# Nanobody edits against a bacterial protein

The target is a bacterial large polyvalent protein-associated domain-containing protein.

Target sequence: MNGMNKTEGMTVEEVMRRDKRFRYMLLARLQSDCEYYLGFGNRSTGRLWAGDEARQIEWMTRLYDGFPEDEKPRWLTREEIAEYANRMLVDR

Starting nanobody (both chains numbered sequentially): QVQLQESGGGLVQAGGSLRLSCAASGYTSGIRIMAWYRQAPGKEREFVAAINIAGFTYYADSVKGRFTISRDNAKNTVYLQMNSLKPEDTAVYYCAAETRRLTSITEYWGQGTQVTVSS

Every structure and binding outcome here is computed rather than measured.

## Round 1

Q: Going by the predictions, would I regret ordering Arg101Tyr?

A: Not really; predicted binding is about unchanged. In the binder's CDR3 loop, Arg101 forms a salt bridge with target Glu80 and hydrogen-bonds to the backbone of target Trp75. Tyrosine makes no lasting contact, which suggests that those bonds add little overall. The starting design remains the incumbent, the best design so far.

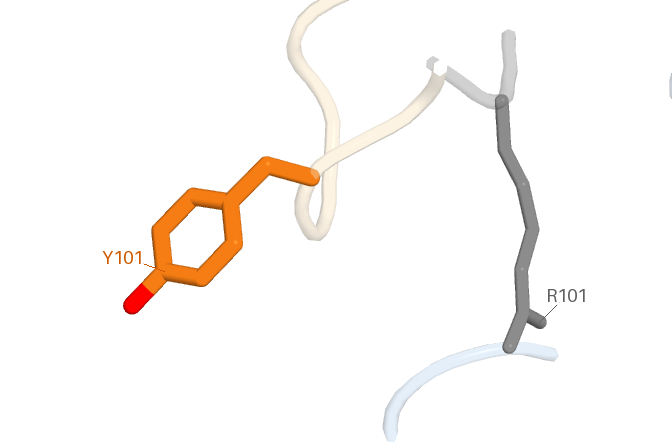
Arg101Tyr, with the old binder overlaid on the new pose, old side chain gray and new orange; target residues, blue in close-ups, are too distant to appear here. Here and below, any dashes link polar atoms that lie close in one sampled model; some don't hold up in repeat predictions, and the text doesn't count them.

## Round 2

Q: Rate Ser104Arg: is it predicted to help, hurt or be neutral?

A: It hurts predicted binding. Ser104 in CDR3 only grazes target Leu38 and Gly39, and arginine finds no stable partner. Binder Arg100 gains a salt bridge with target Glu35, so the contacts do not readily explain the decline. Serine stays.

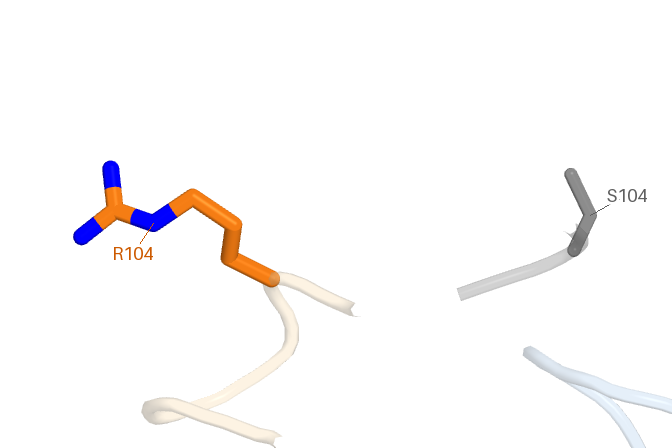
Ser104Arg, with the old binder overlaid on the new pose and no target residue near enough to draw.

## Round 3

Q: What does Ile33Leu do to the modelled strength of the complex?

A: It weakens it. Ile33 in CDR1 rests against target Phe40, while leucine reaches both Phe40 and Tyr36. Target Arg47 trades a backbone hydrogen bond with binder Thr57 for one with binder Tyr59, and gains a salt bridge with binder Asp61. Despite these added contacts, isoleucine's branching may fit better, and it stays.

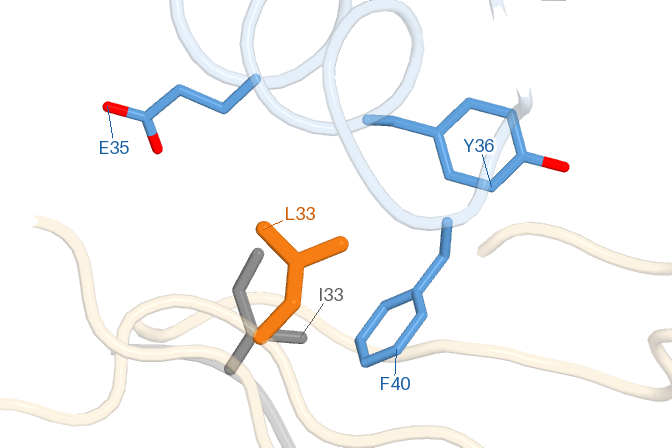
Ile33Leu with target Glu35, Tyr36 and Phe40.

## Round 4

Q: Would one expect the Leu102Val variant to bind less well than the incumbent?

A: No, comparable binding is expected. Either CDR3 residue lies against target Glu83 and Tyr84 and makes a backbone hydrogen bond to target Arg87. Valine loses the backbone bond to target Glu35, and binder Phe47 loses contact with target Phe40, apparently at little cost. The incumbent stands.

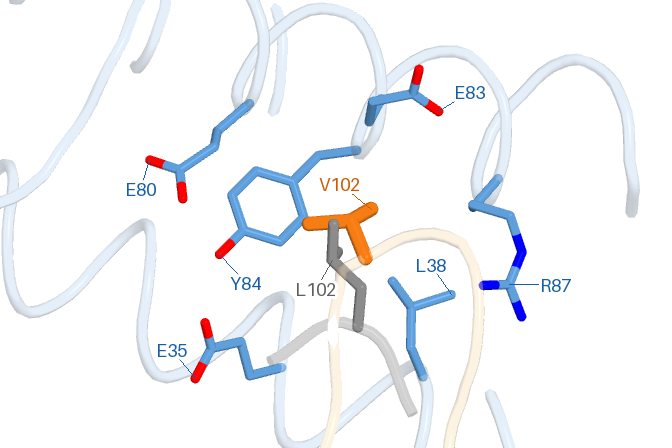
Leu102Val with target Glu35, Leu38, Glu80, Glu83, Tyr84 and Arg87.

## Round 5

Q: After Phe56Glu, is the nanobody predicted to be a worse binder than the incumbent?

A: Yes, far worse. Phe56 in CDR2 covers Ala28, Arg29 and Ser32 on a target helix, whereas the glutamate variant cannot be placed reliably. Any attraction to target Arg29 seems insufficient to replace the ring's broad nonpolar face. The edit is dropped.

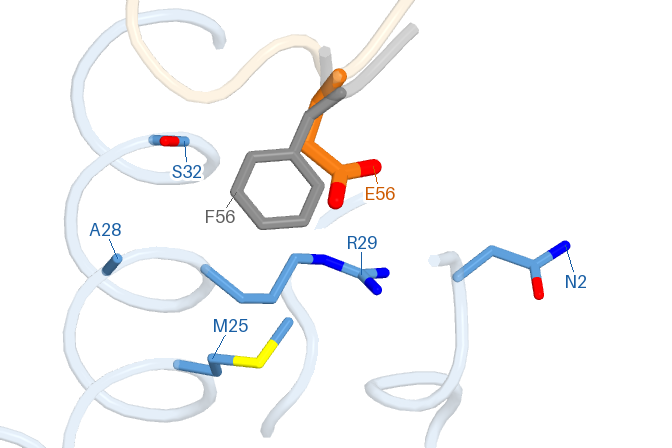
Phe56Glu with target Asn2, Met25, Ala28, Arg29 and Ser32.

## Round 6

Q: Is Phe56Leu an order I would regret, binding-wise?

A: Probably; predicted binding gets far worse. Leucine is nonpolar too, yet the packing against target Ala28, Arg29 and Ser32 again gives way to an uncertain pose. Together, the two edits suggest that this patch needs the size or flatness of a ring. Phe56 stays.

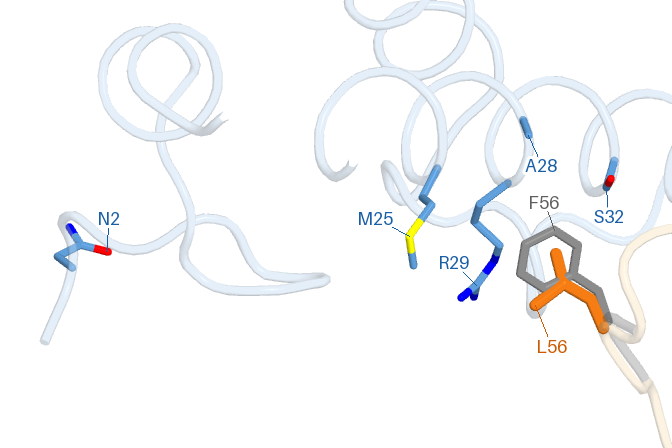
Phe56Leu with target Asn2, Met25, Ala28, Arg29 and Ser32.

## Round 7

Q: How does Tyr58Trp rate in the predictions: helpful, harmful or neutral?

A: Very harmful. Tyr58 in CDR2 hydrogen-bonds to target Ser32 and Asp33, including their backbones, and nestles against target Tyr36 and Arg47. Tryptophan yields no dependable pose. It is bulkier and lacks the hydroxyl, so it probably cannot reproduce that network. Tyrosine stays.

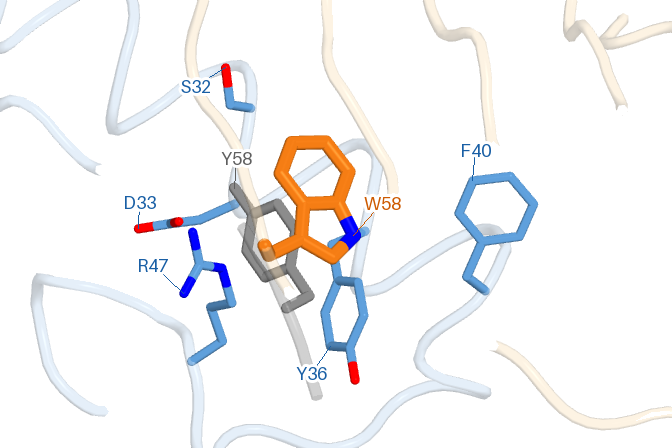
Tyr58Trp with target Ser32, Asp33, Tyr36, Phe40 and Arg47.

## Round 8

Q: What does Glu98Gln do to the computed strength of the complex?

A: It strengthens it. Glu98 in CDR3 sits against target Phe40; glutamine keeps that contact and adds target Gly39, while binder Ala50 picks up target Tyr36. A neutral amide is probably easier to bury beside an aromatic ring than a negative charge of similar size. Glu98Gln is carried forward.

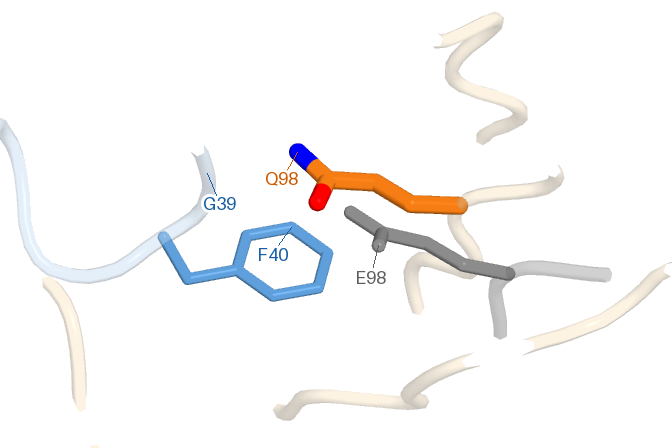
Glu98Gln with target Gly39 and Phe40.

## Round 9

Q: Should one anticipate weaker binding from Ala97Val than from the incumbent?

A: Yes, far weaker binding is anticipated. Both CDR3 residues only brush target Phe40, and the backbone hydrogen bond to target Arg47 moves from binder Thr57 to Tyr59. These contacts hardly explain so large a loss, though valine might crowd the base of the loop. Alanine stays.

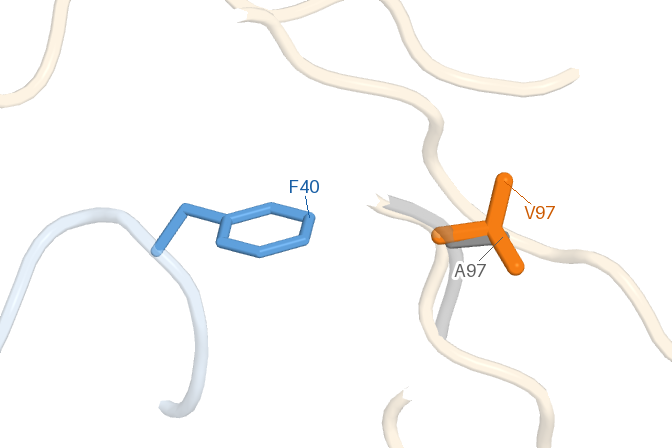
Ala97Val with target Phe40.

## Round 10

Q: Does Tyr58Leu leave a worse predicted binder than the incumbent?

A: Yes, a much worse one. Tyrosine bonds to target Ser32 and Asp33 and lies against target Asp33, Tyr36 and Arg47. With leucine no trustworthy pose emerges, suggesting that nonpolar bulk cannot stand in for the ring and hydroxyl. The edit is dropped.

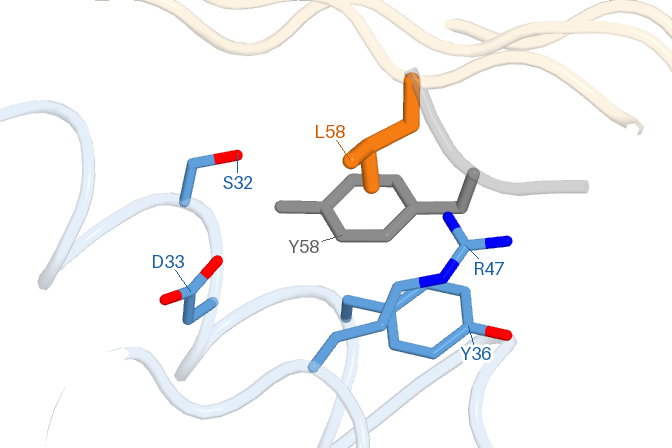
Tyr58Leu with target Ser32, Asp33, Tyr36 and Arg47.

## Round 11

Q: Would I regret ordering Glu107Thr, as far as binding goes?

A: No, it improves predicted binding. This CDR3 position only skims target Phe40 before and after. However, binder Gln98 gains a hydrogen bond to that residue's backbone, while binder Ala50 loses target Tyr36. The benefit may be indirect, with a smaller, uncharged neighbor letting Gln98 settle. Glu107Thr joins Glu98Gln in the incumbent.

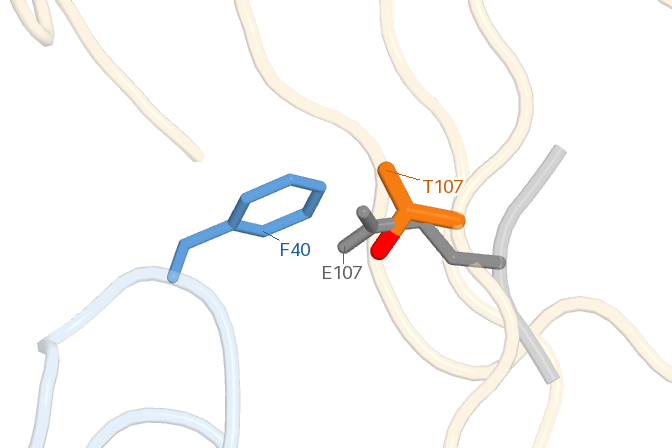
Glu107Thr with target Phe40.

## Round 12

Q: Rate Arg100His for predicted binding: helps, hurts or neutral?

A: Neutral. Arg100 in CDR3 scarcely reaches target Glu35 in this incumbent, whereas histidine settles against it. The closer contact brings no evident advantage, and arginine stays.

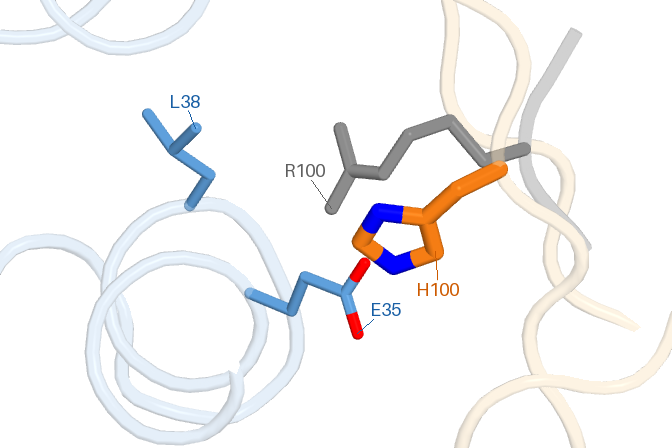
Arg100His with target Glu35 and Leu38.

## Round 13

Q: What is Tyr58Lys predicted to do to the strength of the complex?

A: Weaken it greatly. Tyrosine's network with target Ser32, Asp33, Tyr36 and Arg47 gives way to an unreliable pose. Lysine could in principle pair with Asp33, but Arg47 may repel it. Like tryptophan and leucine, it lacks the hydroxyl-bearing ring that this site seems to need. Tyr58 stays.

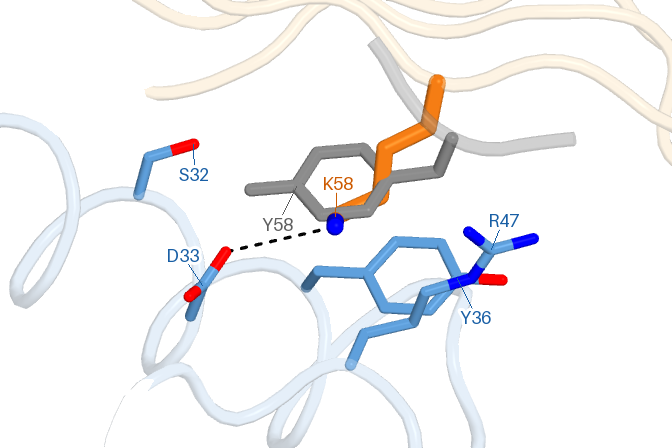
Tyr58Lys with target Ser32, Asp33, Tyr36 and Arg47.

## Round 14

Q: Would one expect Asn52Ser to bind less well than the incumbent?

A: No, one would expect better binding. Asn52 in CDR2 hydrogen-bonds to target Ser32; serine keeps the bond and also fits against that residue, although binder Tyr58 loses a bond to it.

Elsewhere, binder Arg32 gains a salt bridge with target Glu80, and binder Ala50 and Arg100 pack against target Tyr36 and Glu35, respectively. The shorter side chain may let the surfaces close together. Asn52Ser is carried forward with Glu98Gln+Glu107Thr.

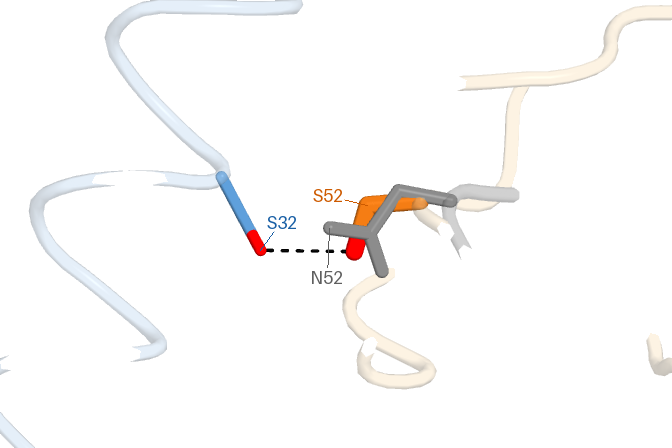
Asn52Ser with target Ser32.

## Round 15

Q: Is the nanobody a worse binder than the incumbent after Arg100Ile?

A: No, it is predicted to bind about the same. Arg100 now lies against target Glu35 and Tyr84, with a salt bridge to the first and a hydrogen bond to the second. Isoleucine keeps only the Glu35 packing. Binder Arg32 trades its salt bridge with target Glu80 for a hydrogen bond to target Gln31, and binder Leu102 gains contact with target Glu83, which may compensate. The incumbent stands.

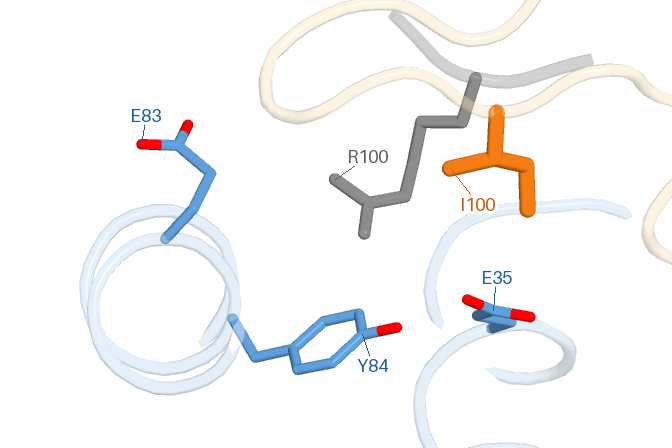
Arg100Ile with target Glu35, Glu83 and Tyr84.

## Round 16

Q: Is Ser52Leu something I would regret ordering?

A: Probably; predicted binding falls sharply. Leucine touches target Ser32 and Glu35 but loses serine's hydrogen bond. Binder Tyr58 regains its bond to target Ser32, while binder Arg100 loses its hold on target Tyr84. Since serine also outperforms asparagine, this position seems to favor a small polar residue. Serine stays.

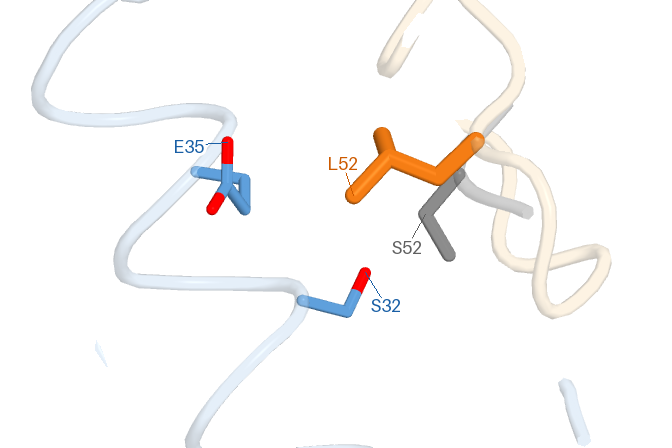
Ser52Leu with target Ser32 and Glu35.

## Round 17

Q: With Ser52 in the incumbent, how does Arg100His rate: helps, hurts or neutral?

A: Neutral again in the predictions. Histidine still rests against target Glu35 but gives up arginine's salt bridge there and its contacts with target Tyr84. Binder Arg32 also loses its salt bridge with target Glu80. These charge pairs appear dispensable, perhaps because water competes for them. The edit is not kept.

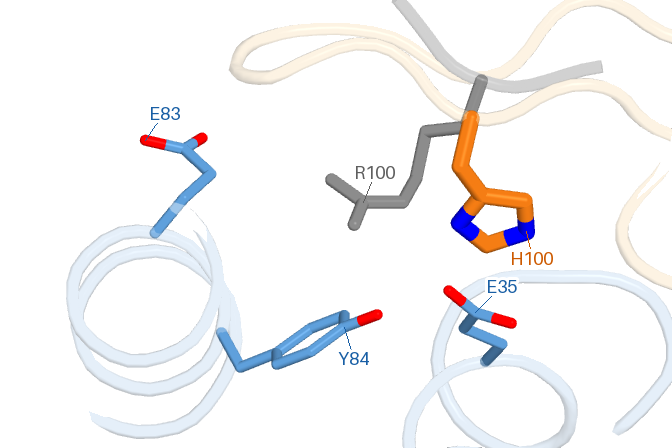
Arg100His with target Glu35, Glu83 and Tyr84.

## Round 18

Q: What does Ala54Arg do to the modelled strength of the complex?

A: Nothing notable. Ala54 in CDR2 makes only glancing contact with target Met1, Ala28 and Ser32, while arginine lies against target Ala28 and Trp75. The cost of restraining a long, flexible side chain may cancel the added packing. Alanine stays.

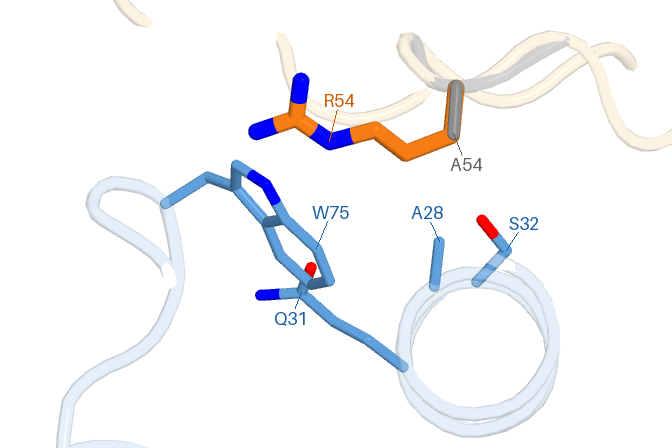
Ala54Arg with target Ala28, Gln31, Ser32 and Trp75.

## The overall best design

The best design in the series carries Asn52Ser+Glu98Gln+Glu107Thr and is predicted to bind far better than the start, with a confidently modelled interface.

Final sequence: QVQLQESGGGLVQAGGSLRLSCAASGYTSGIRIMAWYRQAPGKEREFVAAISIAGFTYYADSVKGRFTISRDNAKNTVYLQMNSLKPEDTAVYYCAAQTRRLTSITTYWGQGTQVTVSS

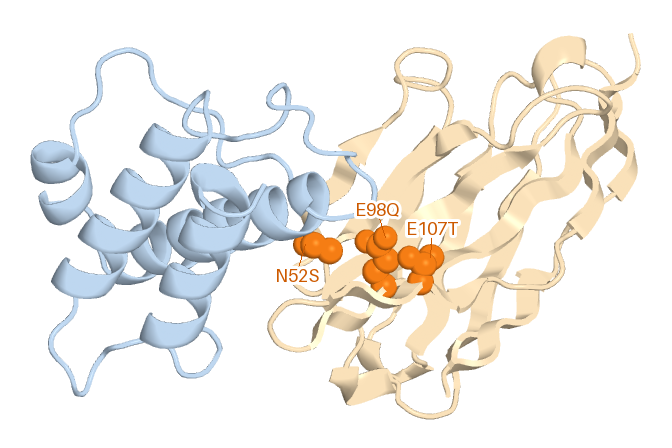
The whole final complex, with the target pale blue, the binder pale orange and the side chains of Asn52Ser+Glu98Gln+Glu107Thr as orange spheres.

## What this target wants from a binder

The predictions favor two aromatic anchors in the binder's CDR2. Phe56 covers the target helix at Ala28, Arg29 and Ser32, and Tyr58 combines hydrogen bonds to target Ser32 and Asp33 with packing against target Tyr36 and Arg47. Every replacement tried for either fares far worse. Nearby, binder position 52 does best with a small hydrogen-bonding serine.

Target Phe40 is the other focus, surrounded by binder Ile33, Ala35, Tyr37, Phe47, Ala96 and Gln98. Here the predictions favor uncharged surroundings, with glutamine at binder position 98 and threonine at 107 each preferred to glutamate. Binder positions 54, 100, 101 and 102 tolerate the edits tried without improving, even as contacts come and go.

In the binder, the predictions argue against replacing either anchor, adding bulk at 52 or 97, and placing leucine at 33 or arginine at 104. They favor keeping both rings, with a small polar residue beside them and a close, neutral fit around target Phe40.